# Redesigning a helical minibinder against a Rosistilla thiol:disulfide interchange protein

The binder covered a long, largely hydrophobic helix near the target's N-terminus, the loops flanking it, and a second helical patch further along the chain. The target was a thiol:disulfide interchange protein from Rosistilla, and the binder was an 81-residue design with two helices. All structures and outcomes here were computed, and none was measured.

Target sequence: MRKPQIGRLSIVAVVCLSLMLSRSEALAEIQWIKSVAQAQQKWNTSAKPLLVYVTSESCFFCQKLDHATWMDPSVGVLVNDRFVKLKVNGQRNQAIAKQLNVTAFPAVVVFSADGQVIGRRDGFVEPGEMSAFLQSVVPPQTTHH

Starting binder: SPSDLRRIITRIIQFKDLIIMKEYIEDVYDRYKKYKKEGEKKKAERELEELIIAIIVFILMLKHFLKKLKKMILYFYYRYA

Predicted structure:
């Protein structure tokens, strides 16, 4: 009957392995901007479209979008890479919801870099459909030289 | 789905890392008790310092694991509800 000796090198290996496994999850997790002013500043200085996610508290389909669709790795990587992403509580910010013509939650509104609405989705959207929608509204990449 | 399986495997590996850390803490605590009983004051003090650090690291690892486990449970609940 033997217990393996566990030293400082084993602890470093455990910490390093844990950090490596967490890295891929962090790349897919959406980094929502929650300040409208901060989102506008980043949007104004980028060539990216603006993704506005309008949600509310105590909404089953909002919870389903939050925990399933937005947690899908393909959706998360696409949003983080190609969009300025703003999350708005539409129940607490009803003037913003009205300006976006959002009458029910959840809703997604996409603005082009020049300020035009280029796509909308209301209600729960499955991960595959969300990925296809976002790919359809993102501009094609342009390579110089 | 391969993505769903990867989520599960990642949590299993993280749980195994917690078990390894627990076993390390137990080893450090056993050495601390041994040196304290033997009157090895310097060695006991070194093991106590290591024990404190190891417990702090374990608590941080446990908090991280529980947060990720909750997210995985909510993902499966809402994805397949």
């Amino acid at each position: 009957m033997r217990k393996p000796q566990i030293g400082r090198l084993s602890i470093v290996a455990v910490v390093c392995l844990s950090l490596m496994l967490s890295r891929s999850e962090a790349l897919a997790e959406i980094q929502w901007i929650k300040s409208v002013a901060q989102a506008q500043q980043k949007w104004n200085t980028s060539a990216k479209p603006l993704l506005v996610y309008v949600t509310s508290e105590s909404c089953f389909f909002c919870q389903k979008l939050d925990h399933a669709t937005w947690m899908d790795p393909s959706v998360g990587v696409l949003v983080n890479d190609r969009f300025v992403k703003l999350k708005v509580n539409g129940q607490r910010n009803q003037a913003i919801a009205k300006q976006l013509n959002v009458t029910a939650f959840p809703a997604v509104v996409v603005f082009s870099a020049d300020g035009q609405v280029i796509g909308r989705r209301d209600g729960f959207v499955e991960p595959g459909e969300m990925s296809a929608f976002l790919q359809s509204v993102v501009p094609p990449q342009t390579t110089h030289h | 789905s391969p993505s769903d399986l990867r989520r599960i495997i990642t949590r299993i590996i993280q749980f195994k890392d917690l078990i390894i850390m627990k076993e390390y803490i137990e080893d450090v605590y056993d050495r601390y008790k041994k040196y304290k009983k033997e009157g090895e004051k310097k060695k006991a003090e070194r093991e106590l310092e290591e024990l404190i650090i190891a417990i702090i690291v374990f608590i941080l690892m446990l908090k991280h694991f529980l947060k990720k486990l909750k997210k995985m449970i909510l993902y499966f609940y809402y994805r397949y509800a």

Substitutions always refer to the binder, and target residues are marked as such. Each step was compared with the current lead, initially the starting design.

## Step 1: T10N, D27Q, A54S

T10N, D27Q and A54S were together predicted to impair binding. T10 had grazed target L21 and E25, D27 had grazed target P4 and I6, and A54 had no stable partner. The variant could not be placed reliably, leaving the cause unclear.

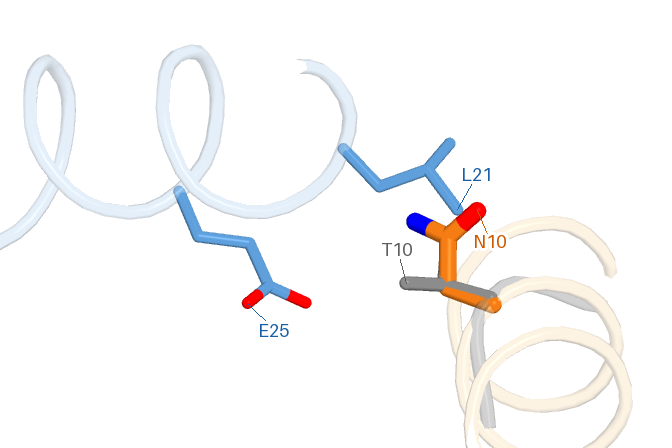
T10N overlaid on the earlier pose near target L21 and E25, with the old side chain gray, the new one orange and target residues blue. The close-ups each come from a single predicted structure, whose polar contacts are dashed; the text goes by what most predictions agree on, which may be fewer bonds.

## Step 2: R7Q, E26L, Y75W

R7Q, E26L and Y75W gave a poorer predicted binder. R7 had hydrogen-bonded to the backbone of target M71, E26 had brushed target K3, and Y75 had rested on target A68. The new binding arrangement was too uncertain to interpret.

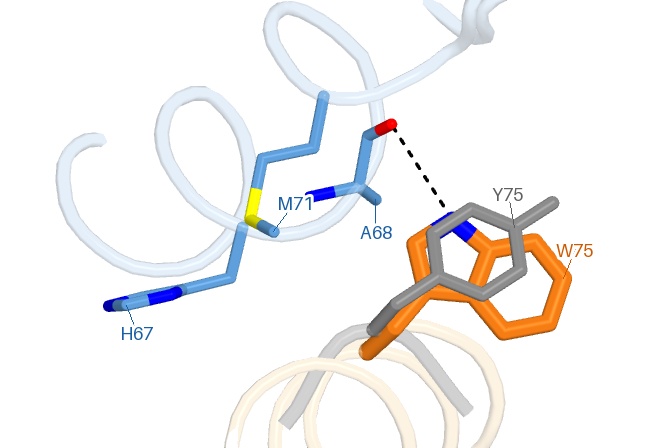
Y75W with target H67, A68 and M71.

## Step 3: R11F, L74Q, Y78K

R11F, L74Q and Y78K were predicted to be harmful. They replaced a salt-bridge partner of target E25, a leucine against target H67, and a ring lying across target F60, Q63, K64 and H67. Any of these could have mattered, but no dependable pose emerged.

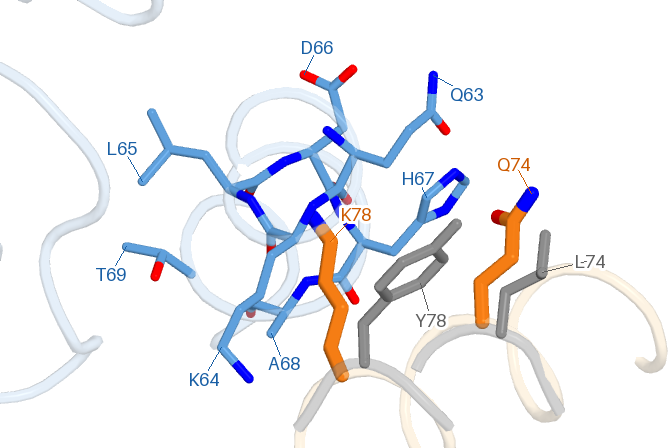
Y78K and L74Q overlaid on the earlier pose near target Q63, K64, H67 and A68.

## Step 4: S3N, D17A

With S3N and D17A, the modelled interaction got much stronger. In the first helix, N3 packed against target P73, which serine had only grazed. A17 gave up aspartate's hydrogen bond to target S18 and most of its contact with target V14, while binder Q14 gained a hydrogen bond to target S22. Removing a charge from a hydrophobic face may have helped, though neither substitution was tested alone. This became the current lead.

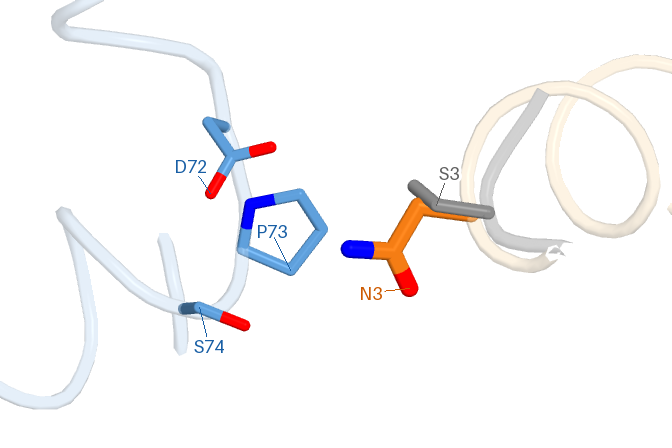
S3N with target D72, P73 and S74.

## Step 5: R7F

R7F was predicted to impair binding. The ring reached target P73 but could not reproduce arginine's hydrogen bond to the backbone of target M71. Binder T10 and Q14 also lost contacts, suggesting that the arginine helped position the first helix.

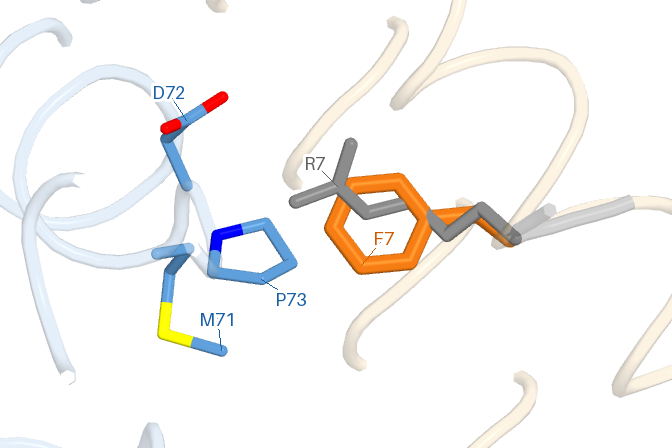
R7F with target M71, D72 and P73.

## Step 6: Y24M, H64Q, L74I

The modelled interaction weakened with Y24M, H64Q and L74I. Y24 had packed against target I6, R8 and I11, and H64 had hydrogen-bonded to target S22. Neither replacement held a contact, whereas I74 still met target H67, so the lost rings were the likelier cause.

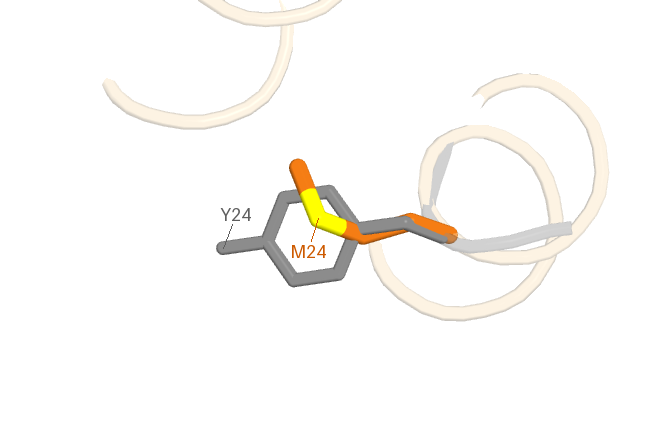
Y24M, with the old binder overlaid on the new pose.

## Step 7: I20L, M21Q, E50A

I20L, M21Q and E50A made a poorer predicted binder. L20 kept target V14 but exchanged target I6 for I11. Polar Q21 lost methionine's hold on target I11, and A50 dropped a faint contact with target R8. Thinner hydrophobic packing was a plausible cause.

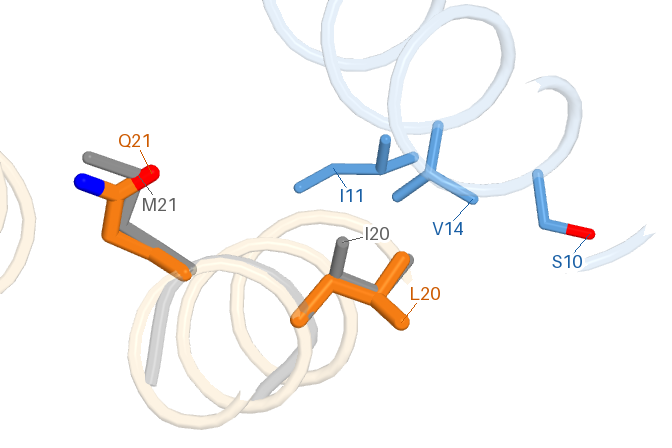
I20L and M21Q near target S10, I11 and V14, with the old binder overlaid on the new pose.

## Step 8: T10N, M61L

T10N and M61L were predicted to be harmless. N10 stayed against target L21 and added a hydrogen bond to target E25, while L61, like methionine, only skimmed target V15. The extra bond brought no net gain, and neither substitution was kept.

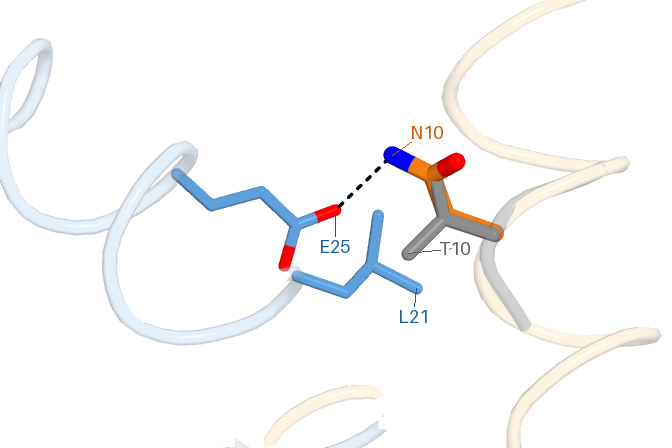
T10N with target L21 and E25.

## Step 9: E23R, Y78D

E23R and Y78D were predicted to impair binding severely. Position 23 brushed target I6 before and after. Late in the second helix, D78 kept packing against target K64 but lost target F60, Q63 and H67, along with a backbone hydrogen bond. A short, charged side chain probably could not replace the broad ring.

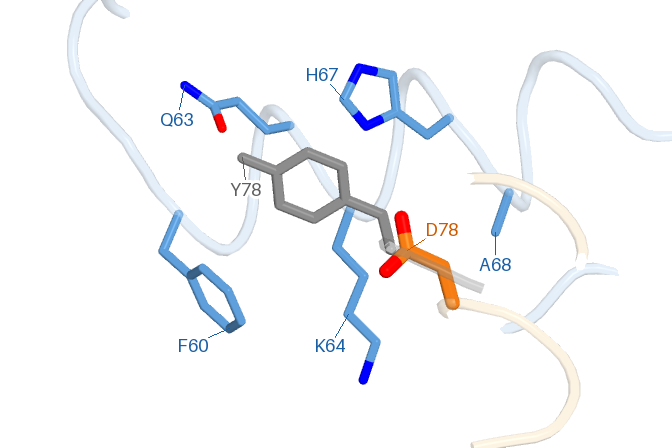
Y78D with target F60, Q63, K64, H67 and A68.

## Step 10: L74F

L74F left predicted binding about the same. Phenylalanine leaned on target H67 as leucine had, so the larger side chain apparently offered nothing extra. The current lead stood.

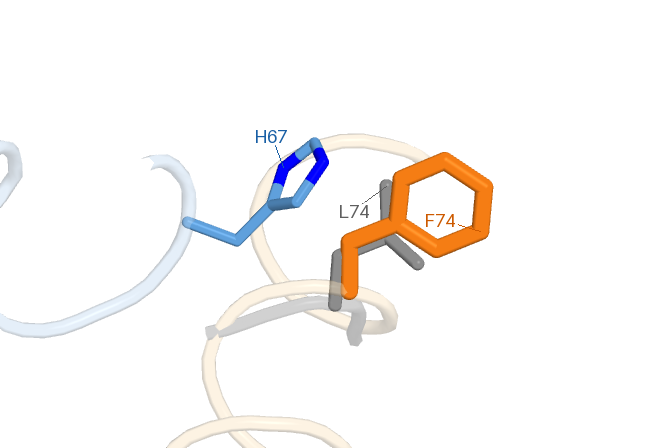
L74F with target H67.

## Step 11: E26D, K68E, Y77R

E26D, K68E and Y77R weakened the modelled interaction. K68 had formed salt bridges with target E25 and E29, whereas E68 put a negative charge beside target E25. Repulsion was the likely problem, since positions 26 and 77 had little or no contact to lose.

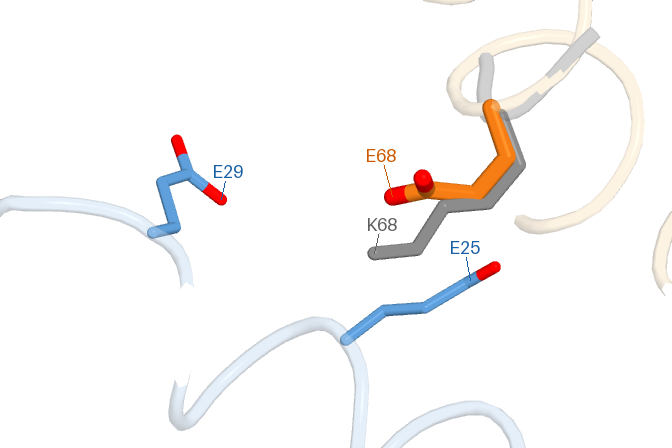
K68E with target E25 and E29.

## Step 12: I13V, A17Y, Y75S

I13V, A17Y and Y75S produced a far poorer predicted binder. V13 retained target L21, and S75 traded packing on target A68 for a hydrogen bond to the backbone of target H67. Y17 pressed against target V14, L17 and S18 while binder I20 lost its contacts, so its bulk may have pushed the helices apart.

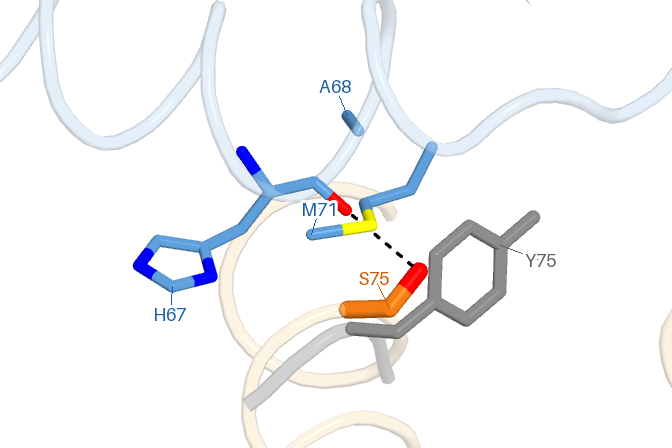
Y75S with target H67, A68 and M71.

## Step 13: D27N, L74M

Predicted binding was essentially unchanged by D27N and L74M. N27 lost aspartate's hydrogen bond to the backbone of target I6 and only skimmed that loop, while M74 preserved packing on target H67. New hydrogen bonds from binder N3 may have compensated. Neither substitution was kept.

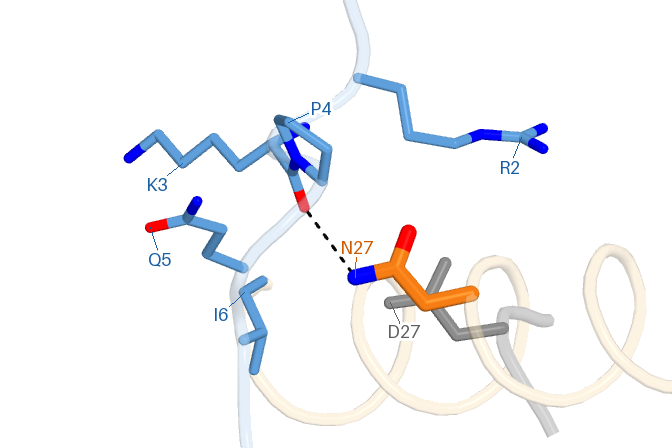
D27N with target K3, P4, Q5 and I6.

## Step 14: R7P, M61I, Y75L

R7P, M61I and Y75L were predicted to be harmful. I61 packed more closely on target V15, but P7 lost the hydrogen bond to target M71 and L75 lost contact with target A68. Proline also lacks a backbone NH and may have disturbed the first helix.

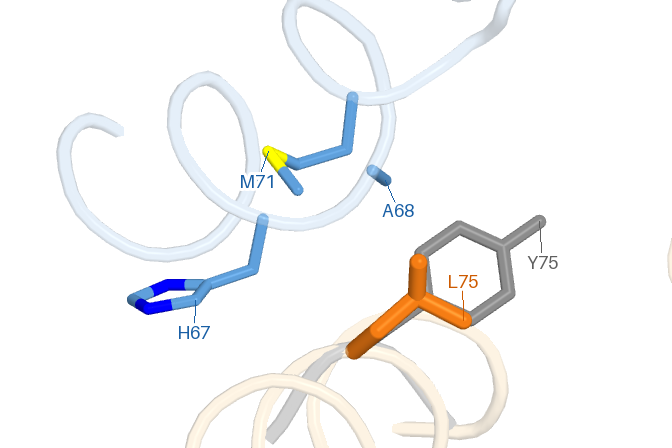
Y75L with target H67, A68 and M71.

## Step 15: D27Q

D27Q was predicted to improve binding. Glutamine kept the hydrogen bond to the backbone of target I6, added one to that of target P4, and packed against target Q5 and I6. Its amide, reaching further than asparagine's, apparently suited this loop. Step 1 had included it with other substitutions on an earlier design, but here it was isolated, and it gave the new current lead.

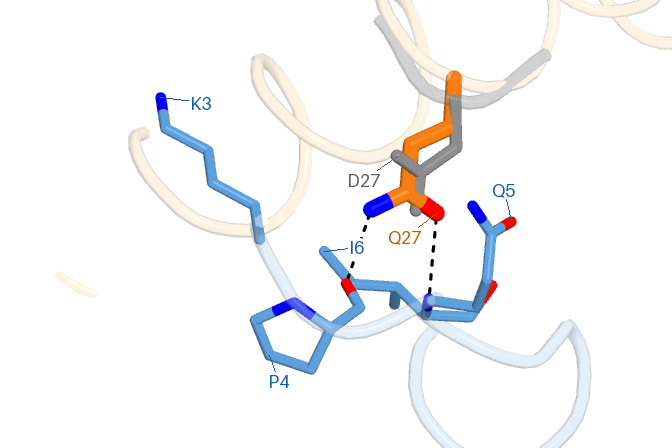
D27Q with target K3, P4, Q5 and I6.

## Step 16: Q14R, L74K

With Q14R and L74K, the modelled interaction got much weaker. R14 kept the hydrogen bond to target S22 and gained a salt bridge with target E25, and K74 still met target H67. Binder I13 and H64 lost packing, perhaps through crowding, but the contacts did not explain so large a drop.

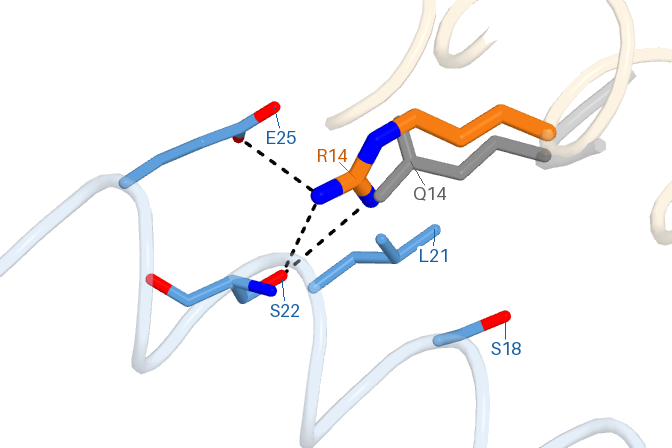
Q14R with target S18, L21, S22 and E25.

## Step 17: F58Y, M61L, L62K

F58Y, M61L and L62K yielded a better predicted binder. Positions 58 and 62 had no stable target contact before or after, and L61 only grazed target V15, S18 and L19. Binder Q14 and E50 gained packing on target S18 and R8 respectively, hinting at an indirect effect. All three substitutions entered the current lead.

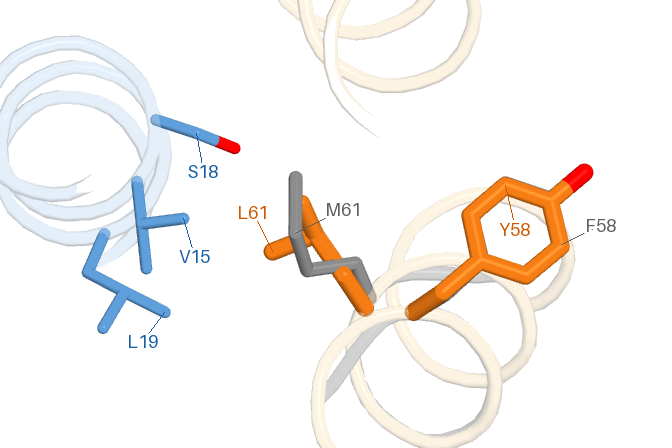
M61L and F58Y with target V15, S18 and L19.

## Step 18: Q27L, K68Y

Q27L and K68Y were predicted to be very harmful. Leucine could not make glutamine's hydrogen bonds to the target backbone and merely brushed target I6. Y68 packed against target S22 and E25 but forfeited the salt bridges. Both polar losses probably contributed.

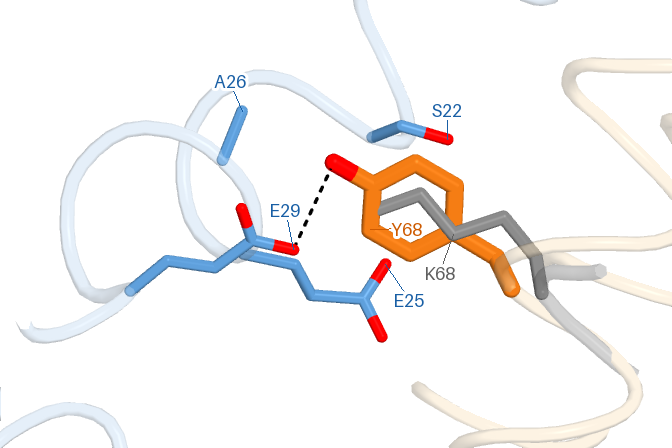
K68Y with target S22, E25, A26 and E29.

## The final design

The best design came from step 17 and carried S3N, D17A, D27Q, F58Y, M61L and L62K. It was a far better predicted binder than the start, with a confidently modelled interface.

Final binder: SPNDLRRIITRIIQFKALIIMKEYIEQVYDRYKKYKKEGEKKKAERELEELIIAIIVYILLKKHFLKKLKKMILYFYYRYA

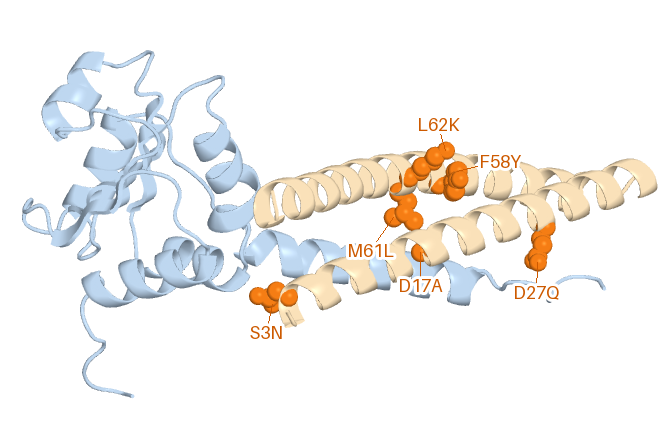
The final complex, with the target pale blue, the binder pale orange and side chains that differ from the start as orange spheres.

## What this target wants

Along the target's first helix, the predictions favored hydrophobic packing from binder I13, I20, M21 and Y24, with a small, uncharged residue at position 17. Around that face they favored polar partners: Q27 for the backbone of target P4 and I6, R7 for that of target M71, Q14 and H64 for target S22, and positive R11, K68 and K71 for target E25 and E29.

On the second patch, they favored tyrosines at binder positions 75 and 78, while position 74 accepted leucine, phenylalanine or methionine. They disfavored an acid at 68 or 78, bulk at 17, and hydrophobic replacements at 7, 27 or 68. Most of these preferences were inferred from combined substitutions, and only R7F, L74F and D27Q were tested alone.